Interviewer: A tyrosine sits amid the helical site on our target, a type II toxin-antitoxin system RelE/ParE family toxin from Flavobacteriaceae.

The target sequence is: MTIVSWSEPAKIDYWNNIEYLEREWTLTEVYHFMDKVDQLIDLLTKENLTFKPTVYKNTFQVPVLKQITLYYRFENNAIELLRFWNNYQDEKKFIL

The 92-residue minibinder starts as: SERRREARERVVAAILEISERDPSLSKRELLRAVFALKVEGRIPLGAYGLEVLEEIAAEEGITREEYIRMMAESEGLPPEVRRLYQRAAARQ

The predicted pose of the binder on its target:
Amino acid sequence: MTIVSWSEPAKIDYWNNIEYLEREWTLTEVYHFMDKVDQLIDLLTKENLTFKPTVYKNTFQVPVLKQITLYYRFENNAIELLRFWNNYQDEKKFIL
Amino acid sequence: SERRREARERVVAAILEISERDPSLSKRELLRAVFALKVEGRIPLGAYGLEVLEEIAAEEGITREEYIRMMAESEGLPPEVRRLYQRAAARQ
């Protein structure tokens, strides 16, 4: 019923984070990330539930792992994944 | 845990369904097929699904090292996934 879409930055972030997790952590951590993303999408589409809001309109944040936070927009019964932000890389600038 | 048990049930069910549809597939081919369906978003495996899939492979005698090579060599996986496993294989 709820429509889910992925922004281009979210797609890029998803695979960049997978590469980061494999490189700096473990393949087990990669599996946890991928499985948790699927679980969160399920939760967001099937439950009347929102996570912590951000300063941006209709935009929310939820930890996927301690290292990675999902930012998404929820509006008009649609969910748009915006970013999978790596909390531990100092060189990245936060851009929604 | 309950969520791990559910994930295992889903993985086993997926293996059995694929095996029933194509009985000629080897154990390795079945594991690769389940993995491919999961990463393509075509089946849900639950919170621990990918971890449990590797655990099942290990129960069948496939070490992590072999599992990584198996996935790195698979023509049926998305290129991003195959490259991930290729890098992991190079580190072994």
């Amino acid at each position: 019923m709820t429509i889910v879409s992925w922004s281009e930055p979210a797609k890029i972030d998803y695979w960049n984070n997978i590469e980061y997790l494999e490189r700096e952590w473990t393949l087990t951590e990669v599996y946890h990330f991928m499985d948790k993303v699927d679980q969160l999408i399920d939760l967001l589409t099937k439950e009347n539930l929102t996570f912590k809001p951000t300063v941006y309109k209709n935009t929310f944040q939820v930890p996927v792992l301690k290292q990675i936070t999902l930012y998404y927009r929820f509006e008009n019964n649609a969910i748009e994944l915006l970013r999978f932000w790596n909390n531990y890389q100092d060189e990245k600038k936060f851009i929604l | 845990s309950e969520r791990r048990r559910e994930a295992r049930e889903r993985v086993v069910a997926a293996i059995l369904e694929i095996s029933e549809r194509d009985p000629s597939l080897s154990k390795r081919e079945l594991l690769r097929a389940v993995f491919a369906l999961k990463v393509e978003g075509r089946i849900p495996l639950g919170a621990y699904g990918l971890e449990v899939l590797e655990e099942i492979a290990a129960e069948e005698g496939i070490t992590r090292e072999e599992y990584i090579r198996m996935m790195a060599e698979s023509e049926g996986l998305p290129p991003e996934v195959r490259r991930l496993y290729q890098r992991a294989a190079a580190r072994q």

What is the evidence on binding?

Designer: Every structure and outcome is computed, and nothing is measured.

Interviewer: Do Glu51Lys and Arg91Glu in the binder bring stronger binding than the start?

Designer: No, predicted binding weakens sharply. Binder Glu51 originally hydrogen-bonds to target His32, and binder Arg91 forms a salt bridge with target Glu22. With both charges reversed, no reliable pose emerges. Repulsion from Glu22 is plausible, but either substitution could be responsible.

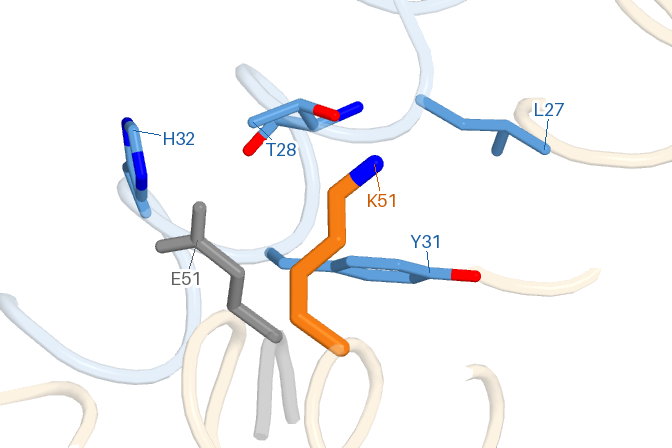
Glu51Lys overlaid on the earlier pose, old side chain gray and new orange, with target Leu27, Thr28, Tyr31 and His32 blue. Dashes in these pictures mark polar contacts in a single prediction; the text counts only contacts that most of the models share.

Interviewer: Is Tyr48Glu with Tyr67Phe worth it?

Designer: Probably not; binding is predicted to fall steeply. These binder tyrosines only graze target Asp35 and Tyr31, respectively, yet the candidate's placement becomes uncertain. A new acid near Asp35 may be unwelcome.

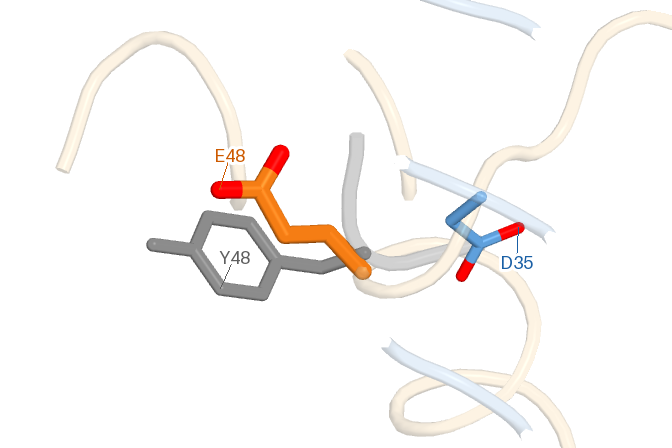
Tyr48Glu overlaid on the earlier pose, with target Asp35.

Interviewer: Is Lys38Arg with Arg87Glu tighter or looser than the incumbent, our best design so far?

Designer: Looser, by prediction, with no dependable pose. Binder Lys38 pairs with target Asp35 and Asp38, and binder Arg87 with target Glu19. The first substitution keeps its charge, while the second sets acid against acid, making it a natural but unproven suspect.

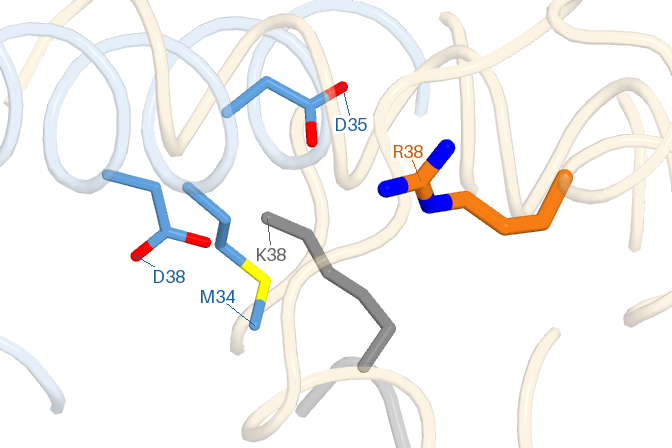
Lys38Arg overlaid on the earlier pose, with target Met34, Asp35 and Asp38.

Interviewer: Predict the consequence of Tyr48Asn and Glu54Leu for target engagement.

Designer: Probably much weaker engagement, in an uncertain arrangement. Binder Tyr48 only brushes the target, but binder Glu54 packs against target Tyr31 and hydrogen-bonds to it. Leucine cannot make that bond, which may contribute.

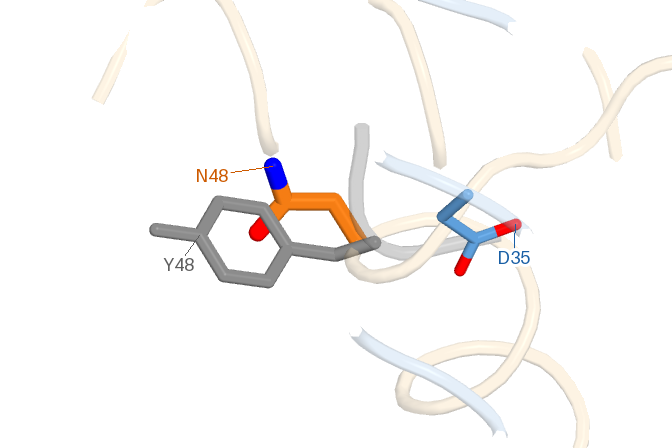
Tyr48Asn overlaid on the earlier pose, with target Asp35.

Interviewer: Do Tyr85Ala and Arg91Asp strengthen binding?

Designer: No, modelled binding weakens greatly, and the pose is unresolved. Tyr85, in binder helix 5, lies against target Leu27 and Tyr31 and hydrogen-bonds to the latter. Alanine removes that ring, while aspartate replaces the positive partner of target Glu22. Either loss could matter.

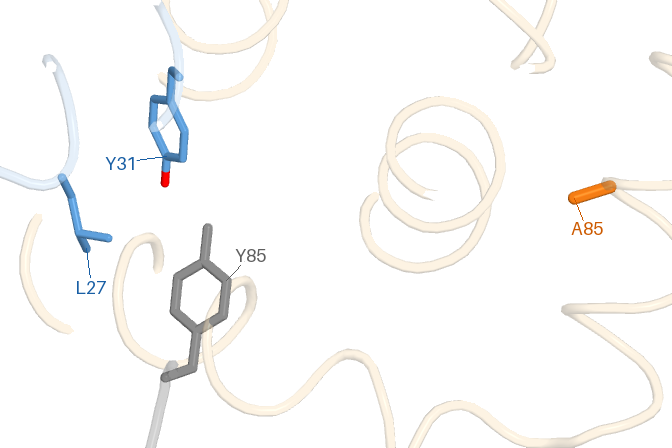
Tyr85Ala overlaid on the earlier pose, with target Leu27 and Tyr31.

Interviewer: What about Ala47Pro? Worth it?

Designer: Not for binding; little change is expected. Either residue in this binder loop just skims target Asp35 and Gln39. Binder Ala88 gains contact with target Glu22, while binder Val39 loses target Met34. The start remains the incumbent.

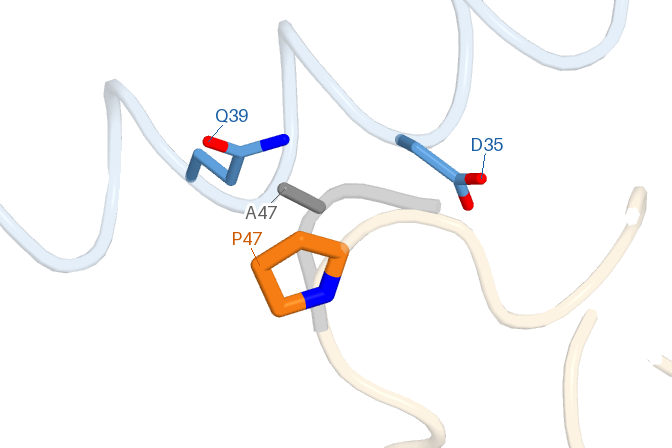
Ala47Pro with target Asp35 and Gln39.

Interviewer: Is Gly49Leu with Arg64Glu tighter or looser?

Designer: Far looser in the prediction, with no trustworthy pose. The backbone of binder Gly49 hydrogen-bonds to target Asp35, a close approach that leucine might crowd. Binder Arg64 bonds to target Thr28, which glutamate might not reach. The two effects cannot be separated.

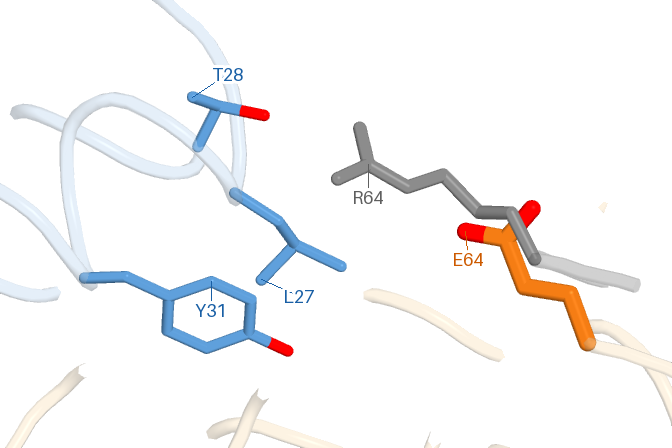
Arg64Glu with target Leu27, Thr28 and Tyr31.

Interviewer: What do you predict for Leu84Phe?

Designer: Probably much weaker engagement. Leu84, in binder helix 5, nestles against target Ile18 and Glu22. Phenylalanine is also hydrophobic, yet the candidate finds no convincing placement, suggesting that the larger, rigid ring fits poorly.

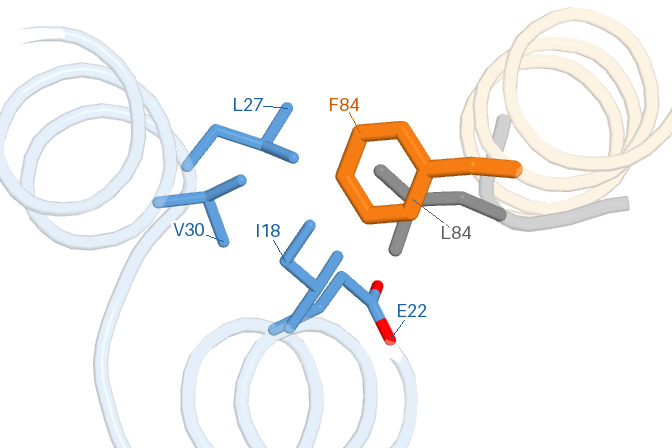
Leu84Phe with target Ile18, Glu22, Leu27 and Val30.

Interviewer: Do Ala47Glu and Glu51Ala bring stronger binding?

Designer: No, computed binding drops sharply, and the geometry is in doubt. The first puts an acid near target Asp35, and the second removes the side chain that bonds to target His32. Both are plausible costs.

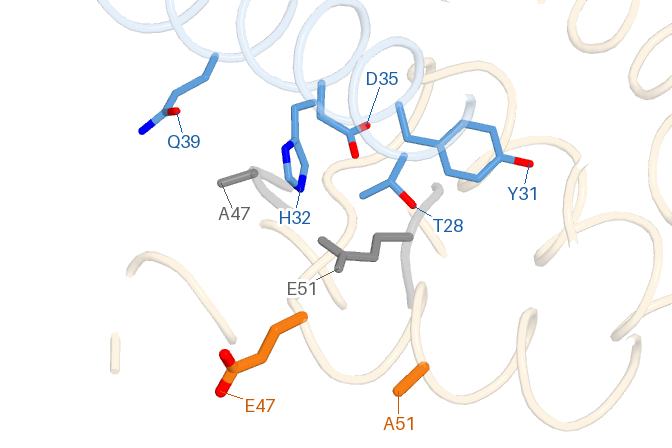
Ala47Glu and Glu51Ala overlaid on the earlier pose, with target residues including His32, Asp35 and Gln39.

Interviewer: Is Glu80Arg worthwhile?

Designer: Not for binding, which is expected to stay about level. Both side chains rest against target Trp15, so this contact may depend more on their carbon stems than on charge. Binder Arg87 loses its packing with target Glu19, and the substitution is not kept.

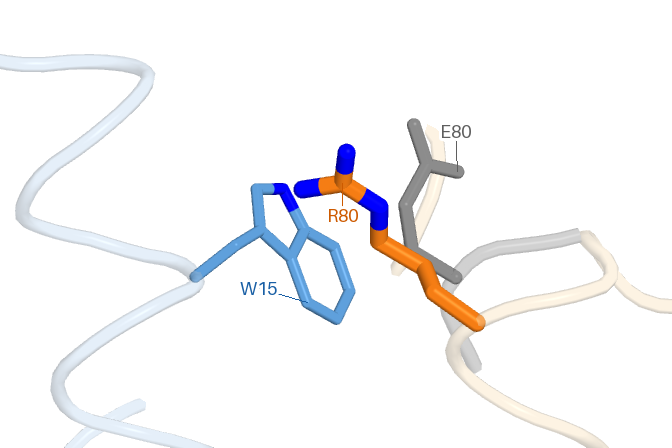
Glu80Arg with target Trp15.

Interviewer: Is Leu50Tyr with Ile68Leu tighter or looser?

Designer: Far tighter, by prediction, and this becomes the incumbent. Tyr50, in binder helix 3, retains leucine's packing with target Tyr31, Met34 and Asp35, and its backbone hydrogen bond to Asp35. The broader ring may cover that patch better. Leu68, in binder helix 4, touches target Leu27 more lightly than isoleucine does.

Elsewhere, binder Leu84 and Arg91 gain packing with target Val30 and Glu22, respectively, while binder Val39, Arg64 and Tyr85 lose contacts with target Met34, Thr28 and Leu27. The interface seems to resettle, and neither substitution can take sole credit.

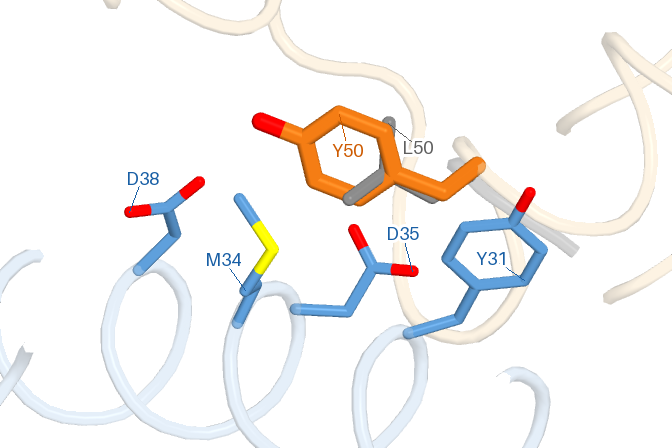
Leu50Tyr with target Tyr31, Met34, Asp35 and Asp38.

Interviewer: Predict the consequence of adding Tyr85His.

Designer: Probably far weaker engagement, with no secure pose. Binder Tyr85 leans on target Tyr31 and hydrogen-bonds to it. Histidine's smaller, more polar ring may fail to fill the same space.

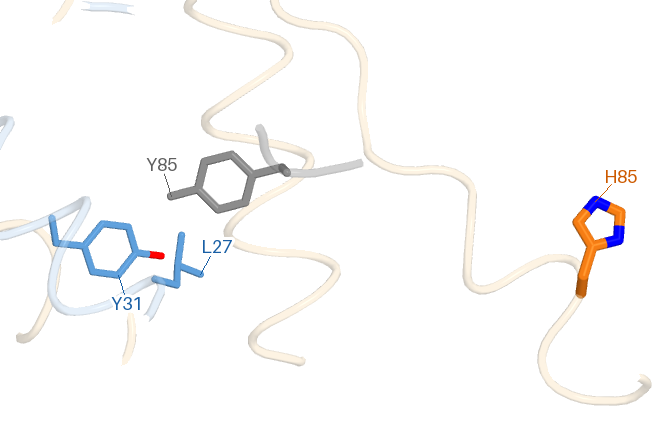
Tyr85His overlaid on the earlier pose, with target Leu27 and Tyr31.

Interviewer: Does Leu84Val strengthen binding?

Designer: No, predicted binding weakens greatly. Leucine reaches target Ile18, Glu22 and Val30, whereas valine keeps only Ile18. Binder Arg87 gains packing and a salt bridge with target Glu19, apparently without compensating. Since phenylalanine also fares badly, this spot seems to need leucine's size and shape.

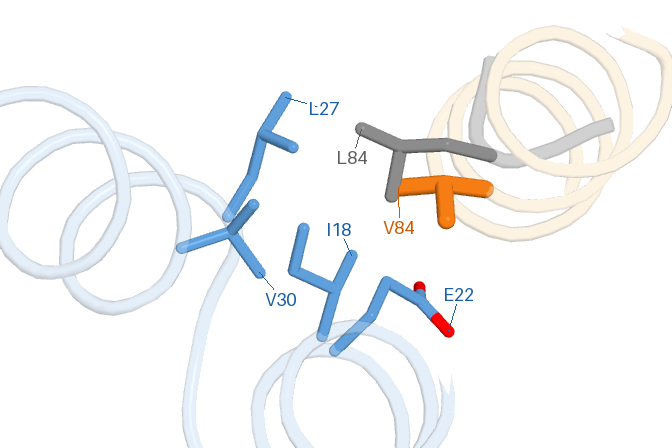
Leu84Val with target Ile18, Glu22, Leu27 and Val30.

Interviewer: Is Pro44Arg worth making?

Designer: Probably, yes. A gain in binding is predicted, and it joins the incumbent. Proline in this binder loop has no lasting target contact, but arginine lies against target Asp42 and forms a salt bridge, plausibly explaining the gain. Binder Arg64 and Leu68 also settle against target Leu27, and binder Leu84 reaches target Met34, though binder Tyr85 loses its hydrogen bond.

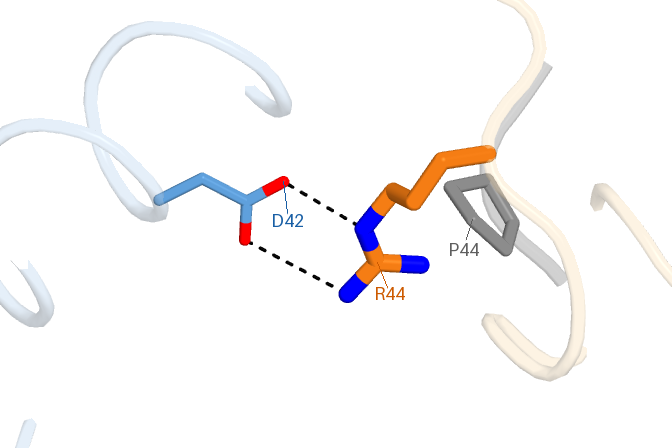
Pro44Arg with target Asp42.

Interviewer: Relative to that incumbent, is Glu54Val tighter or looser?

Designer: Much looser, as modelled, and its placement is unreliable. Valine cannot reproduce glutamate's hydrogen bond to target Tyr31. The earlier candidate with leucine here also suffers, consistent with a need for a polar partner.

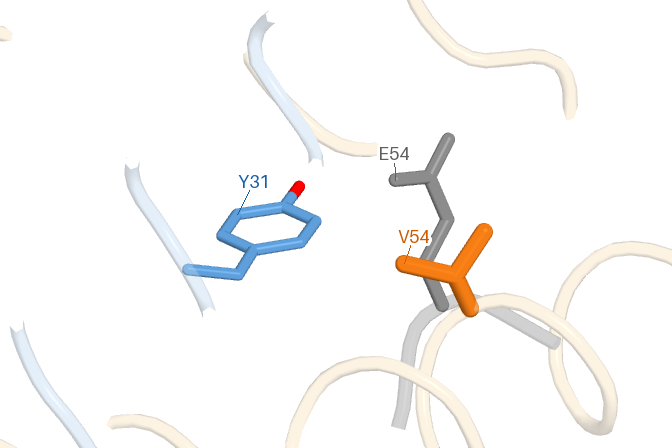
Glu54Val overlaid on the earlier pose, with target Tyr31.

Interviewer: What is your prediction for Lys38Ser?

Designer: Probably much weaker engagement, without a clear pose. Lys38, in binder helix 2, forms a salt bridge with target Asp35. Serine is short and neutral, so losing that pairing is the likely cost.

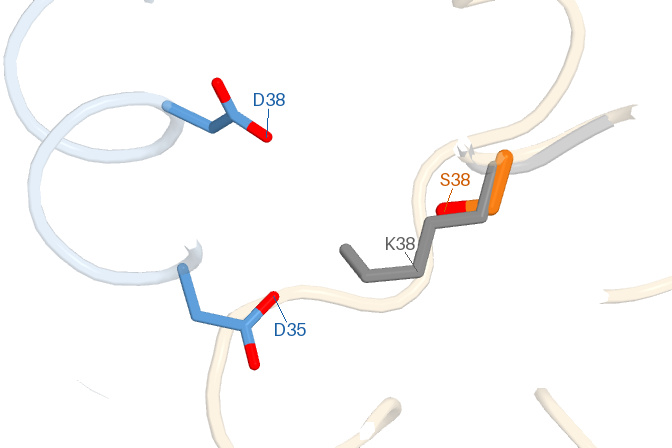
Lys38Ser overlaid on the earlier pose, with target Asp35 and Asp38.

Interviewer: Does Arg87Lys bring stronger binding?

Designer: No; predicted binding roughly matches the incumbent, which stays. Binder Arg87 now pairs with target Glu22, while lysine only grazes target Glu19 and Glu22. That bridge seems dispensable, perhaps because binder Arg91 also serves Glu22.

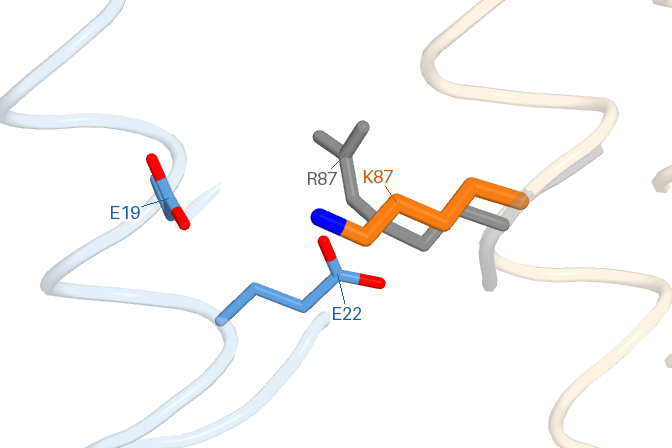
Arg87Lys with target Glu19 and Glu22.

Interviewer: Is Tyr85Ile with Ala88Thr worth it?

Designer: Probably not; a large fall in binding is predicted, with the pose uncertain. Binder Tyr85 now only brushes target Tyr31 and Met34, so its contacts explain little. Binder Ala88 sits against target Leu27, where threonine might crowd. Both replacements also branch near the backbone, which could strain their helix.

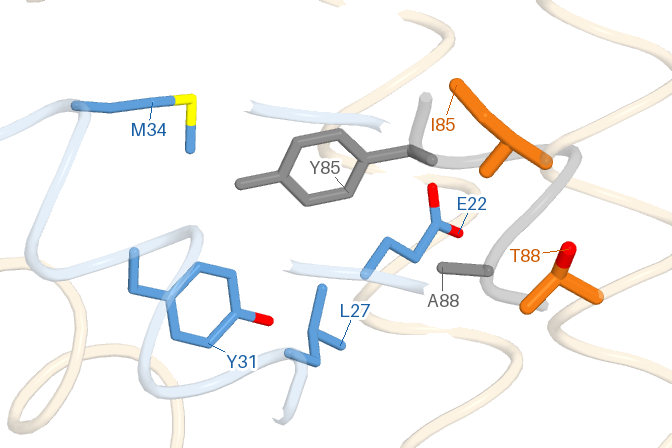
Tyr85Ile and Ala88Thr overlaid on the earlier pose, with target Glu22, Leu27, Tyr31 and Met34.

Interviewer: Which design comes out best?

Designer: The one carrying Pro44Arg, Leu50Tyr and Ile68Leu. It is predicted to bind far better than the start, with a confidently modelled interface.

Its sequence is: SERRREARERVVAAILEISERDPSLSKRELLRAVFALKVEGRIRLGAYGYEVLEEIAAEEGITREEYLRMMAESEGLPPEVRRLYQRAAARQ

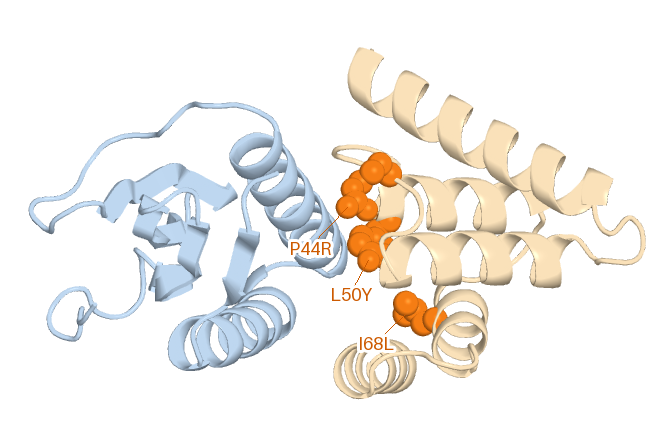
The final complex, target pale blue and binder pale orange, with the substituted side chains as orange spheres.

Interviewer: What does this target want from a binder?

Designer: The predictions favor close packing flanked by positive charges. Binder Tyr50, alongside Leu68, suits the patch of target Tyr31, Met34 and Leu27. Binder Leu84 fits among target Ile18, Glu22, Val30 and Met34, and tyrosine is preferred at binder position 85. Binder Glu54 and Glu51 supply hydrogen bonds to target Tyr31 and His32, while binder Lys38, Arg44 and Arg91 meet target Asp35, Asp42 and Glu22.

In the binder, the predictions disfavor resizing Leu84, replacing Tyr85, making Glu54 hydrophobic or trading Lys38 for a short neutral residue. New acids facing the target's acids also look best avoided, though that evidence comes only from paired substitutions.